# Recognizing a helical surface on an IstB-like ATP-binding domain

A protein surface that places oily side chains beside charged ones sets a binder two tasks. It must cover the nonpolar area closely, and it must give any polar group it buries a substitute for the water displaced. The IstB-like ATP-binding protein domain-containing protein from Lachnospiraceae presented such a surface, mostly on helices, to an 88-residue minibinder. All structures and binding effects described here were predicted by a model, and none is an experimental observation.

Target sequence: MKNDTLKKLRAMKLPAFAQVYQQQIDNEPDYQSLPFHERLMLMVDAESDSRHNNNIKRLVKNAGFSDSSAFLGNID

Starting binder sequence: SVKEETIDKLESLLEKEDIDPATLKKDIISILEKAVKDYKKLPPSEGIDNLIMFLEFMVSILKNNPDLDSPKILHRIIRFVILVMESN

Predicted structure:
């Protein structure tokens, strides 16, 4: 049953959201007292941060840099 | 397009200063349900199907979780939906 939710989250292209969801279900006793809105925001934040980081990587690639070290100036 | 219209409506909600949380939540749900309805009229594709699934997921979360009841939380949800829609 919980594997179906993870499959759906990944099909929705929410992999970091799904990863945090899995961590919460695998460690259920640690999260049972946390209000739902706090558990949800942990998942939302993880996905938002992941997309922000991926966007930075895409912009660096589109500007012609092969990786961050080339962009940050492996200069001299 | 359904994407542009939906994002515009969601962004307009972020600009409202005096909306109470119950009305804000209802308006978010209404916008997302309209978007689902409109996307279902389009020719099916994997991208459209995945987006419908996401929007229905978010509607279910909003309807079934009463502690999502502050402007701050609801604005975070709006921004997250916009981010996901813009990425697809």
């Amino acid at each position: 049953m919980k594997n179906d939710t993870l499959k759906k989250l990944r099909a929705m292209k929410l992999p970091a959201f799904a990863q945090v969801y899995q961590q919460q279900i695998d460690n259920e006793p640690d999260y049972q007292s946390l209000p739902f809105h706090e558990r949800l925001m942990l998942m939302v934040d993880a996905e938002s941060d992941s997309r922000h980081n991926n966007n930075i990587k895409r912009l660096v690639k589109n500007a012609g840099f092969s990786d961050s070290s080339a962009f940050l100036g492996n200069i001299d | 397009s359904v994407k542009e219209e939906t994002i515009d409506k969601l962004e307009s909600l972020l600009e409202k200063e005096d909306i109470d949380p119950a009305t804000l939540k209802k308006d978010i749900i209404s916008i997302l349900e309209k978007a689902v309805k409109d996307y279902k009229k389009l020719p099916p594709s994997e991208g459209i199907d995945n987006l419908i699934m996401f929007l229905e997921f978010m509607v279910s979360i909003l309807k079934n979780n009463p502690d999502l009841d502050s402007p701050k939380i609801l604005h975070r949800i709006i921004r997250f939906v916009i981010l996901v829609m813009e990425s697809n």

In the starting model, the binder's helix 3 lay against the target's L9, M12, L14 and F17. The following loop met the target's F36 and H37, and helix 4 ran along the target from M41 to R51. Each round made replacements in the parent, meaning the best binder so far, and was judged against it.

## Round 1

M53Y, N65I and F80W together were strongly disfavored by the calculation, and the starting design remained the parent. In that design, M53 of helix 3 touched the target's K8 and M12, N65 in the loop touched target F36, and F80 of helix 4 lay against target F17, V44 and E47. The variant could not be placed reliably on the target. Larger rings at 53 and 80 may have crowded the interface, but no replacement was tested alone.

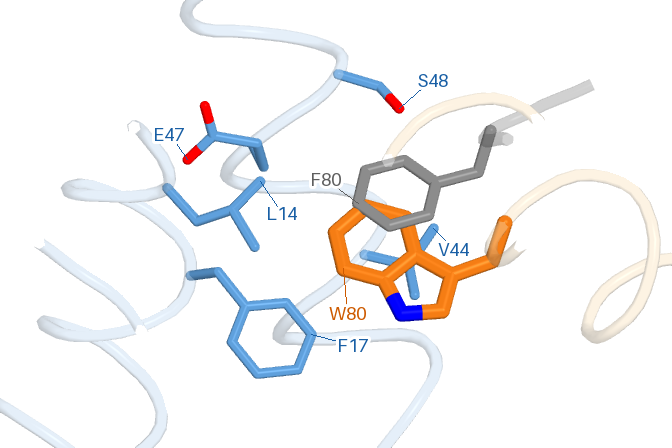
F80W is shown with target residues L14, F17, V44, E47 and S48, with the old side chain in gray, the new one in orange and the target's residues in blue. Only one of the repeated predictions is pictured each time, with dashes for its possible hydrogen bonds; the discussion ignores those that don't recur across predictions.

## Round 2

N50R was predicted to be beneficial, and the variant became the parent. On helix 3, N50 had made a hydrogen bond to the backbone of the target's A11. Arginine gave up that bond and lay along target A11, M12 and K13. Its long aliphatic stem probably covered enough surface to outweigh both the lost bond and the nearby positive charge of K13.

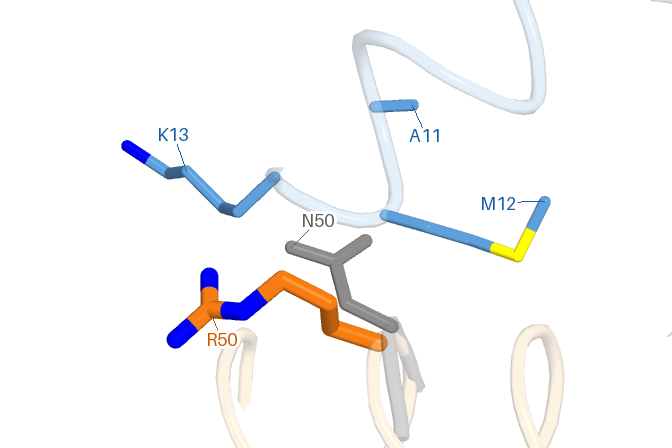
N50R is shown beside target residues A11, M12 and K13.

## Round 3

The predicted effect of D67F was negative, so the parent was kept. From the loop, D67 had formed hydrogen bonds with the backbone of target F36 and H37 and with the H37 side chain, against which it also rested. Phenylalanine only grazed H37, and the binder's I61 lost its contact with target F36. The loss of hydrogen bonding was the likely cause, since a hydrocarbon ring cannot stand in for a carboxylate.

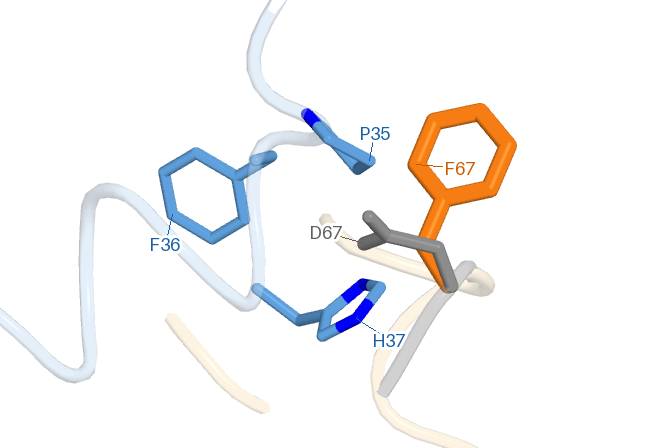
D67F is shown with target residues P35, F36 and H37.

## Round 4

F80L was predicted to be neutral and was not carried forward. Leucine reached the same target residues as phenylalanine, F17, V44 and E47, suggesting that this helix 4 position needed nonpolar bulk more than aromaticity. Elsewhere, the binder's I73 gained contact with target M41. Binder M53 and I61 lost touch with target K8 and F36, respectively, and binder D67 lost its bond to the F36 backbone.

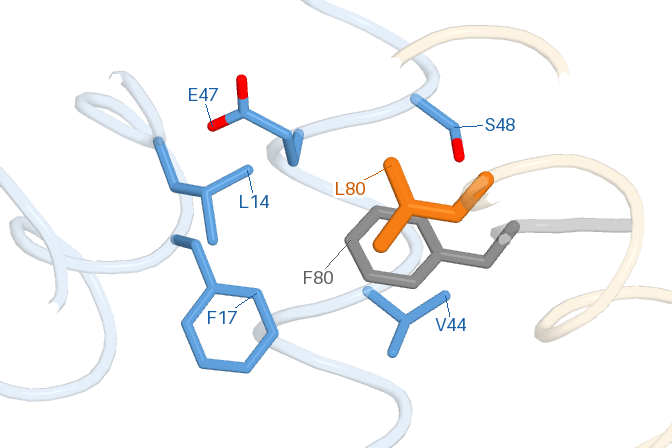
F80L is shown among target residues L14, F17, V44, E47 and S48.

## Round 5

A variant carrying M53V, N65L and D67N was expected to be a much weaker binder and was discarded. No dependable model of its complex emerged. Valine shortened the side chain that had reached target K8 and M12, and leucine removed a polar group beside target F36. Asparagine kept the shape of D67 but exchanged an acceptor oxygen for a donor, which may have upset the hydrogen bonds around target H37.

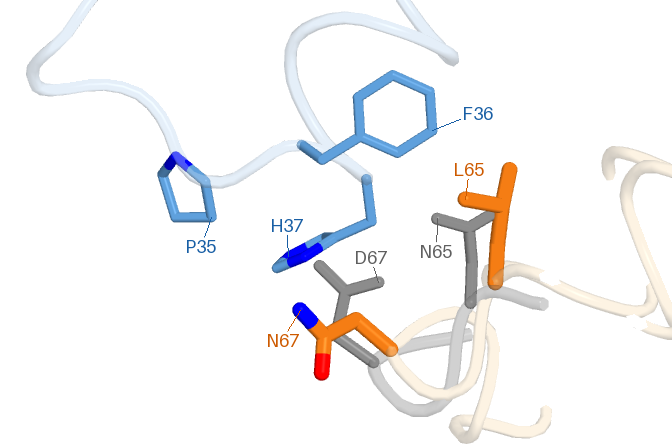
D67N and N65L are shown near target residues P35, F36 and H37.

## Round 6

The combination of R50T, F57K and R76W was predicted to be severely deleterious, leaving the parent unchanged. Its binding arrangement was uncertain. Threonine lacked the reach of R50 toward target M12 and K13. Lysine put a charge where F57, on helix 3, had nestled against target L9, M12 and F17. Tryptophan could not reproduce the salt bridge from R76, on helix 4, to target D45. Any of these could have contributed.

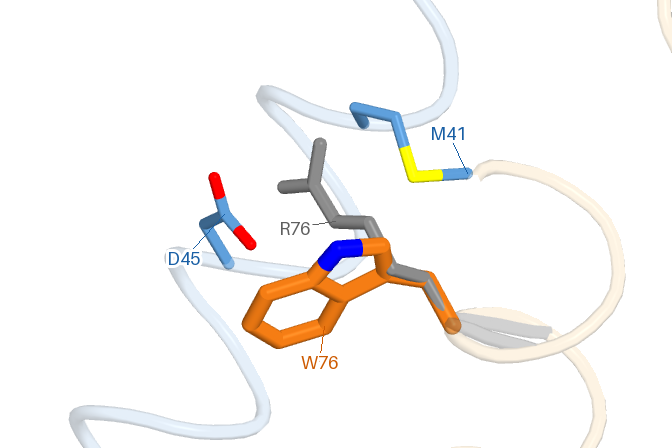
R76W is shown with target residues M41 and D45, with the variant superimposed on the parent's pose.

## Round 7

The calculation heavily disfavored F54W, F57L and F80Y as a set, and none was retained. The parent's F54, on helix 3, covered target M12 and L14, while F57 and F80 both met target F17. All remained largely nonpolar, yet the variant had no convincing placement. Shape may therefore have mattered as well as hydrophobicity, although burying the tyrosine hydroxyl was another possible cost.

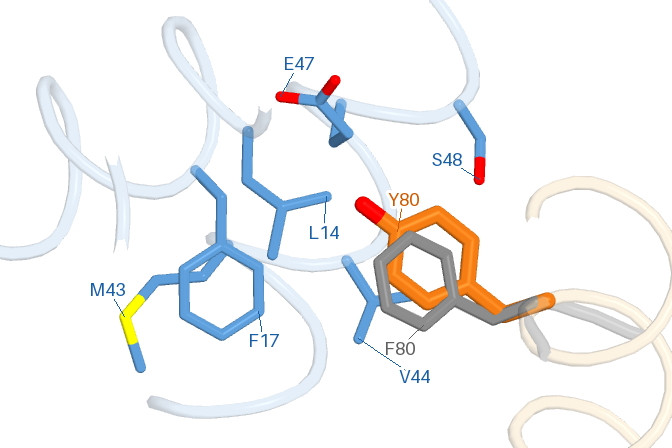
F80Y is overlaid on the parent's pose, with target residues L14, F17, M43, V44, E47 and S48.

## Round 8

A35G, N65H and L83Q were jointly predicted to be helpful, and all passed into the new parent. Binder position 35, on helix 2, had no persistent target contact before or after, and histidine at 65 touched target F36 as asparagine had. The clearest change was on helix 4, where L83 had rested on target S48, R51 and H52. Glutamine lost H52, kept the others and added hydrogen bonds to the side chain and backbone of S48. An amide plausibly suited these polar neighbors, though its contribution was not isolated.

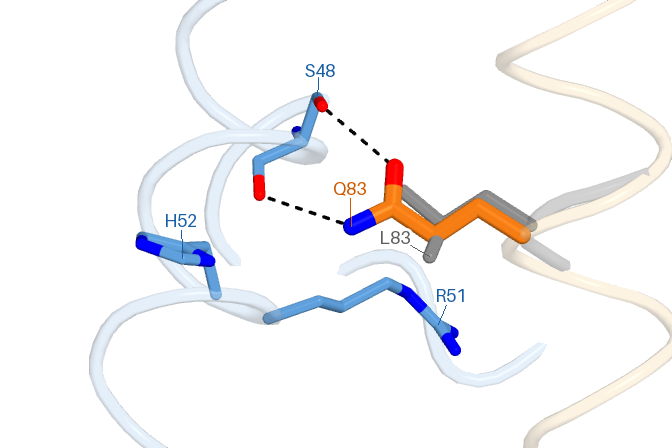
L83Q is shown with target residues S48, R51 and H52.

## Round 9

With R50K, L68M and Q83K, the predicted effect was strongly negative, and the parent stood. K50 touched target A11 and K13, close to the latter's like charge, but lacked arginine's contact with M12. In the loop, M68 met target F36, H37 and L40 just as leucine had, although the binder's D67 no longer rested on H37. K83 still touched target S48 but lost the hydrogen bonds to it and the contact with target R51. Those missing bonds offered one plausible explanation.

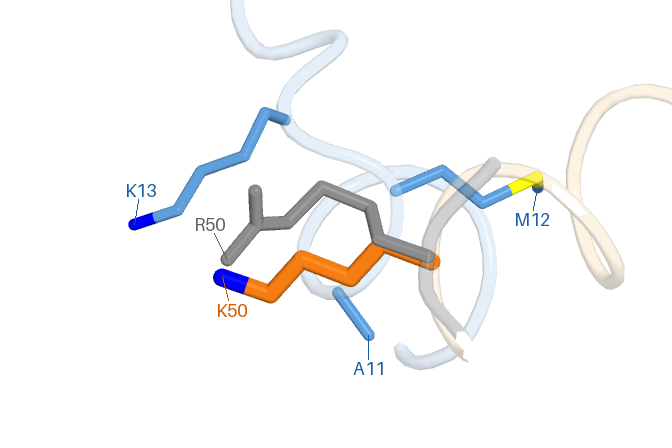
R50K is shown beside target residues A11, M12 and K13.

## Round 10

S87D alone was predicted to be very harmful and was set aside. S87, at the end of helix 4, had been hydrogen-bonded to the target's R51. An aspartate might have paired with that arginine, but the variant yielded no trustworthy complex. The contacts did not explain this result.

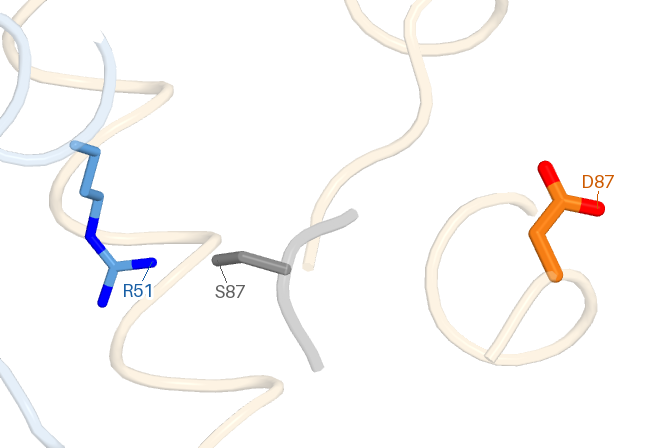
S87D is shown with target residue R51, with the variant laid over the parent's pose.

## Round 11

M53L, H65F and D67N gave a design expected to be a far weaker binder, which was dropped. Again the mode of binding was unresolved. Leucine introduced branching against target M12, phenylalanine removed the polar ring beside target F36, and asparagine removed the charge next to target H37. The pattern echoed round 5, but because the same positions changed together both times, their effects could not be separated.

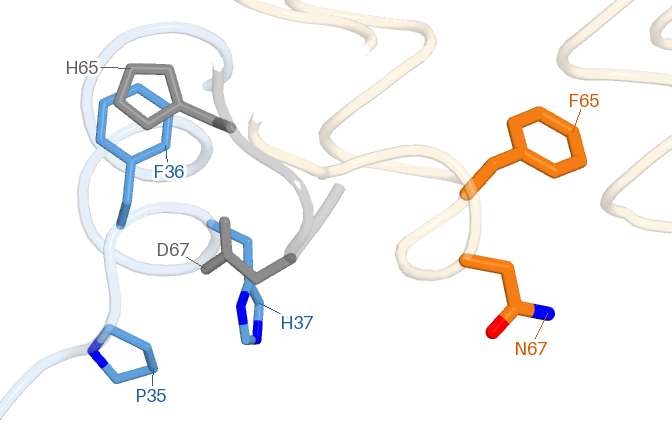
D67N and H65F are superimposed on the parent's pose, near target residues P35, F36 and H37.

## Round 12

The calculation favored I48V, I73V and S87D together, and this variant became the parent. Binder position 48, on helix 3, made no lasting target contact with either side chain. V73, on helix 4, kept isoleucine's contact with target H37. D87 formed a salt bridge with target R51 in place of serine's hydrogen bond. Since S87D alone had fared badly, the charge pair could not simply take the credit. One or both of the smaller valines may have let the helices settle so as to accommodate it.

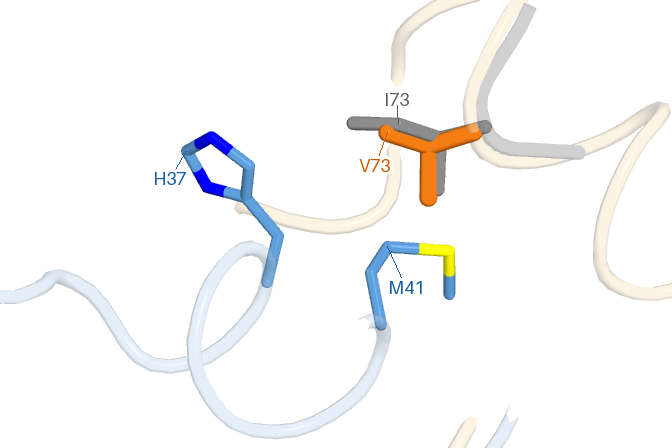
I73V is shown with target residues H37 and M41.

## Round 13

I61R, D67N and V84A were predicted to be highly deleterious in combination and were not adopted. The model found no reliable position for this binder. Arginine brought a charge to helix 3 where I61 had lain against the target's nonpolar F36 and L40, a likely penalty. Asparagine again altered the hydrogen-bonding group facing target H37, and alanine trimmed the helix 4 side chain that had touched target R51.

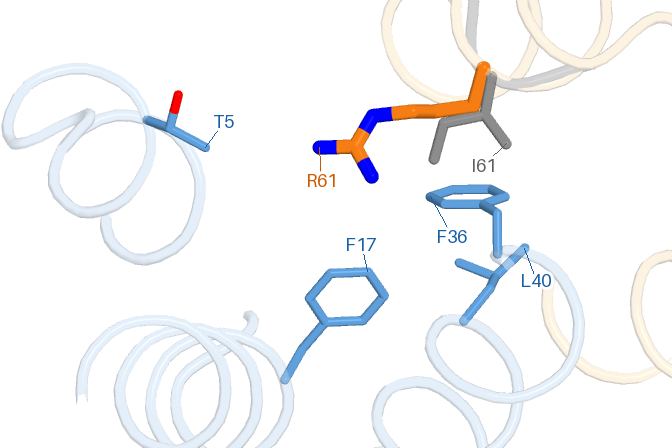
I61R is laid onto the parent's pose, with target residues T5, F17, F36 and L40.

## Round 14

For T23V, V73I and Q83L, the predicted effect was sharply negative, so the parent was retained. The binder adopted a different pose. Position 23, on helix 2, still had no regular target contact, I73 lost valine's contact with target H37, and L83 lost glutamine's interactions with target S48 and R51. Both I73 and L83 had been part of the interface in earlier parents, so their suitability apparently depended on the surrounding sequence, which now included D87 and V23.

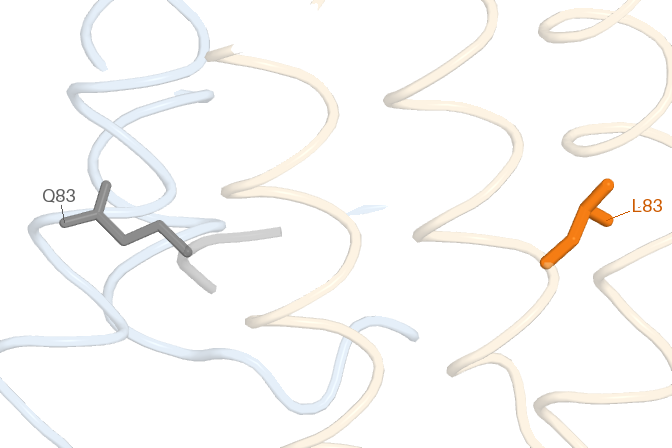
Q83L is shown with the parent laid onto the variant's pose, with no target residue near enough to be drawn.

## Round 15

The variant with F54Y, F57D and R76L was strongly disfavored by the calculation and went no further. Its placement on the target was not credible. Tyrosine added a hydroxyl near target M12 and L14, and aspartate put a charge against target L9, M12 and F17. Leucine could make neither the salt bridge to target D45 nor the hydrogen bond to target S48 that R76 made in this parent. As in round 6, a charge in the nonpolar patch was a reasonable but unproven cause.

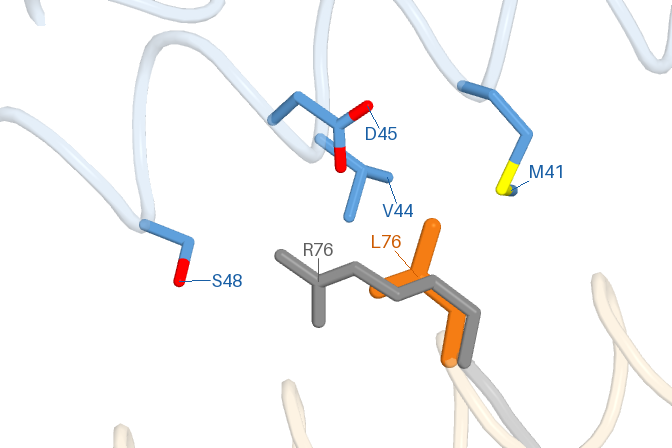
R76L is overlaid on the parent's pose, with target residues M41, V44, D45 and S48.

## Round 16

M58F, P71L and R76E were predicted to be harmless overall, but with no gain the parent was kept. On helix 3, F58 brushed target F17 and V44, where methionine had made no consistent contact. Position 71, on helix 4, stayed out of contact. E76 still touched target M41 but lost V44, the S48 hydrogen bond and the salt bridge, and sat near the like charge of D45. Binder M53 and I77 gained contacts with target A11 and L40, respectively. Either the added packing compensated, or the salt bridge contributed less than its appearance suggested.

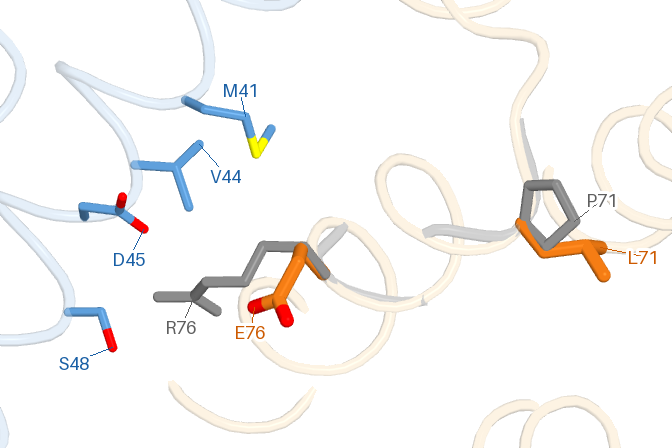
R76E and P71L are shown with target residues M41, V44, D45 and S48.

## The resulting design

The best design was the one from round 12, carrying A35G, I48V, N50R, N65H, I73V, L83Q and S87D. It was expected to be a much stronger binder than the starting design, and its interface was modelled with confidence.

Final binder sequence: SVKEETIDKLESLLEKEDIDPATLKKDIISILEKGVKDYKKLPPSEGVDRLIMFLEFMVSILKNHPDLDSPKVLHRIIRFVIQVMEDN

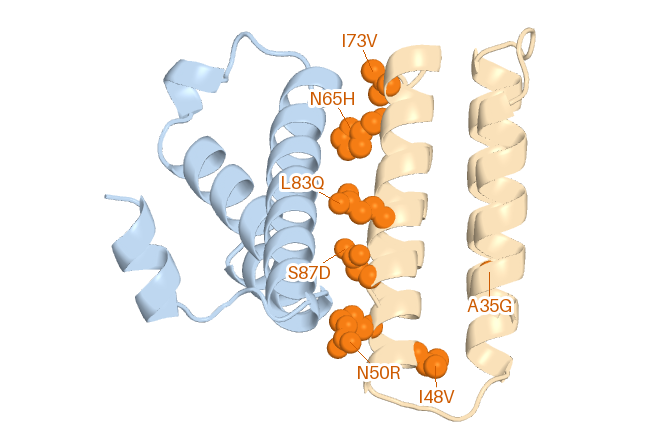
The whole final complex is shown with the target in pale blue, the binder in pale orange and the side chains that differ from the start as orange spheres.

## What the target asks of a binder

The predictions favored a nonpolar center. Binder M53, F54 and F57 covered the target's L9, M12, L14 and F17, while I61 and L68 met target F36 and L40. Binder I77 lay on target M41, and phenylalanine or leucine at 80 served against target F17 and V44. Variants with a charge at 57 or 61, or a larger ring at 54 or 80, were disfavored, though always in the company of other replacements.

Around that center, the predictions favored a long arginine at 50 along target M12 and K13, and aspartate at 67 to bond with target F36 and H37. Every variant that replaced D67 was disfavored, as was every one with a purely nonpolar residue at 65. Glutamine at 83, bonded to target S48, belonged to a favored set. Aspartate at 87 paired with target R51 in the company of V48 and V73, but was predicted to be very harmful when introduced alone. The salt bridge from R76 to target D45 was dispensable in one combination. The calculations thus favored preserving the nonpolar fit and the loop's hydrogen bonds, and judging each charge pair in the context of the whole binder.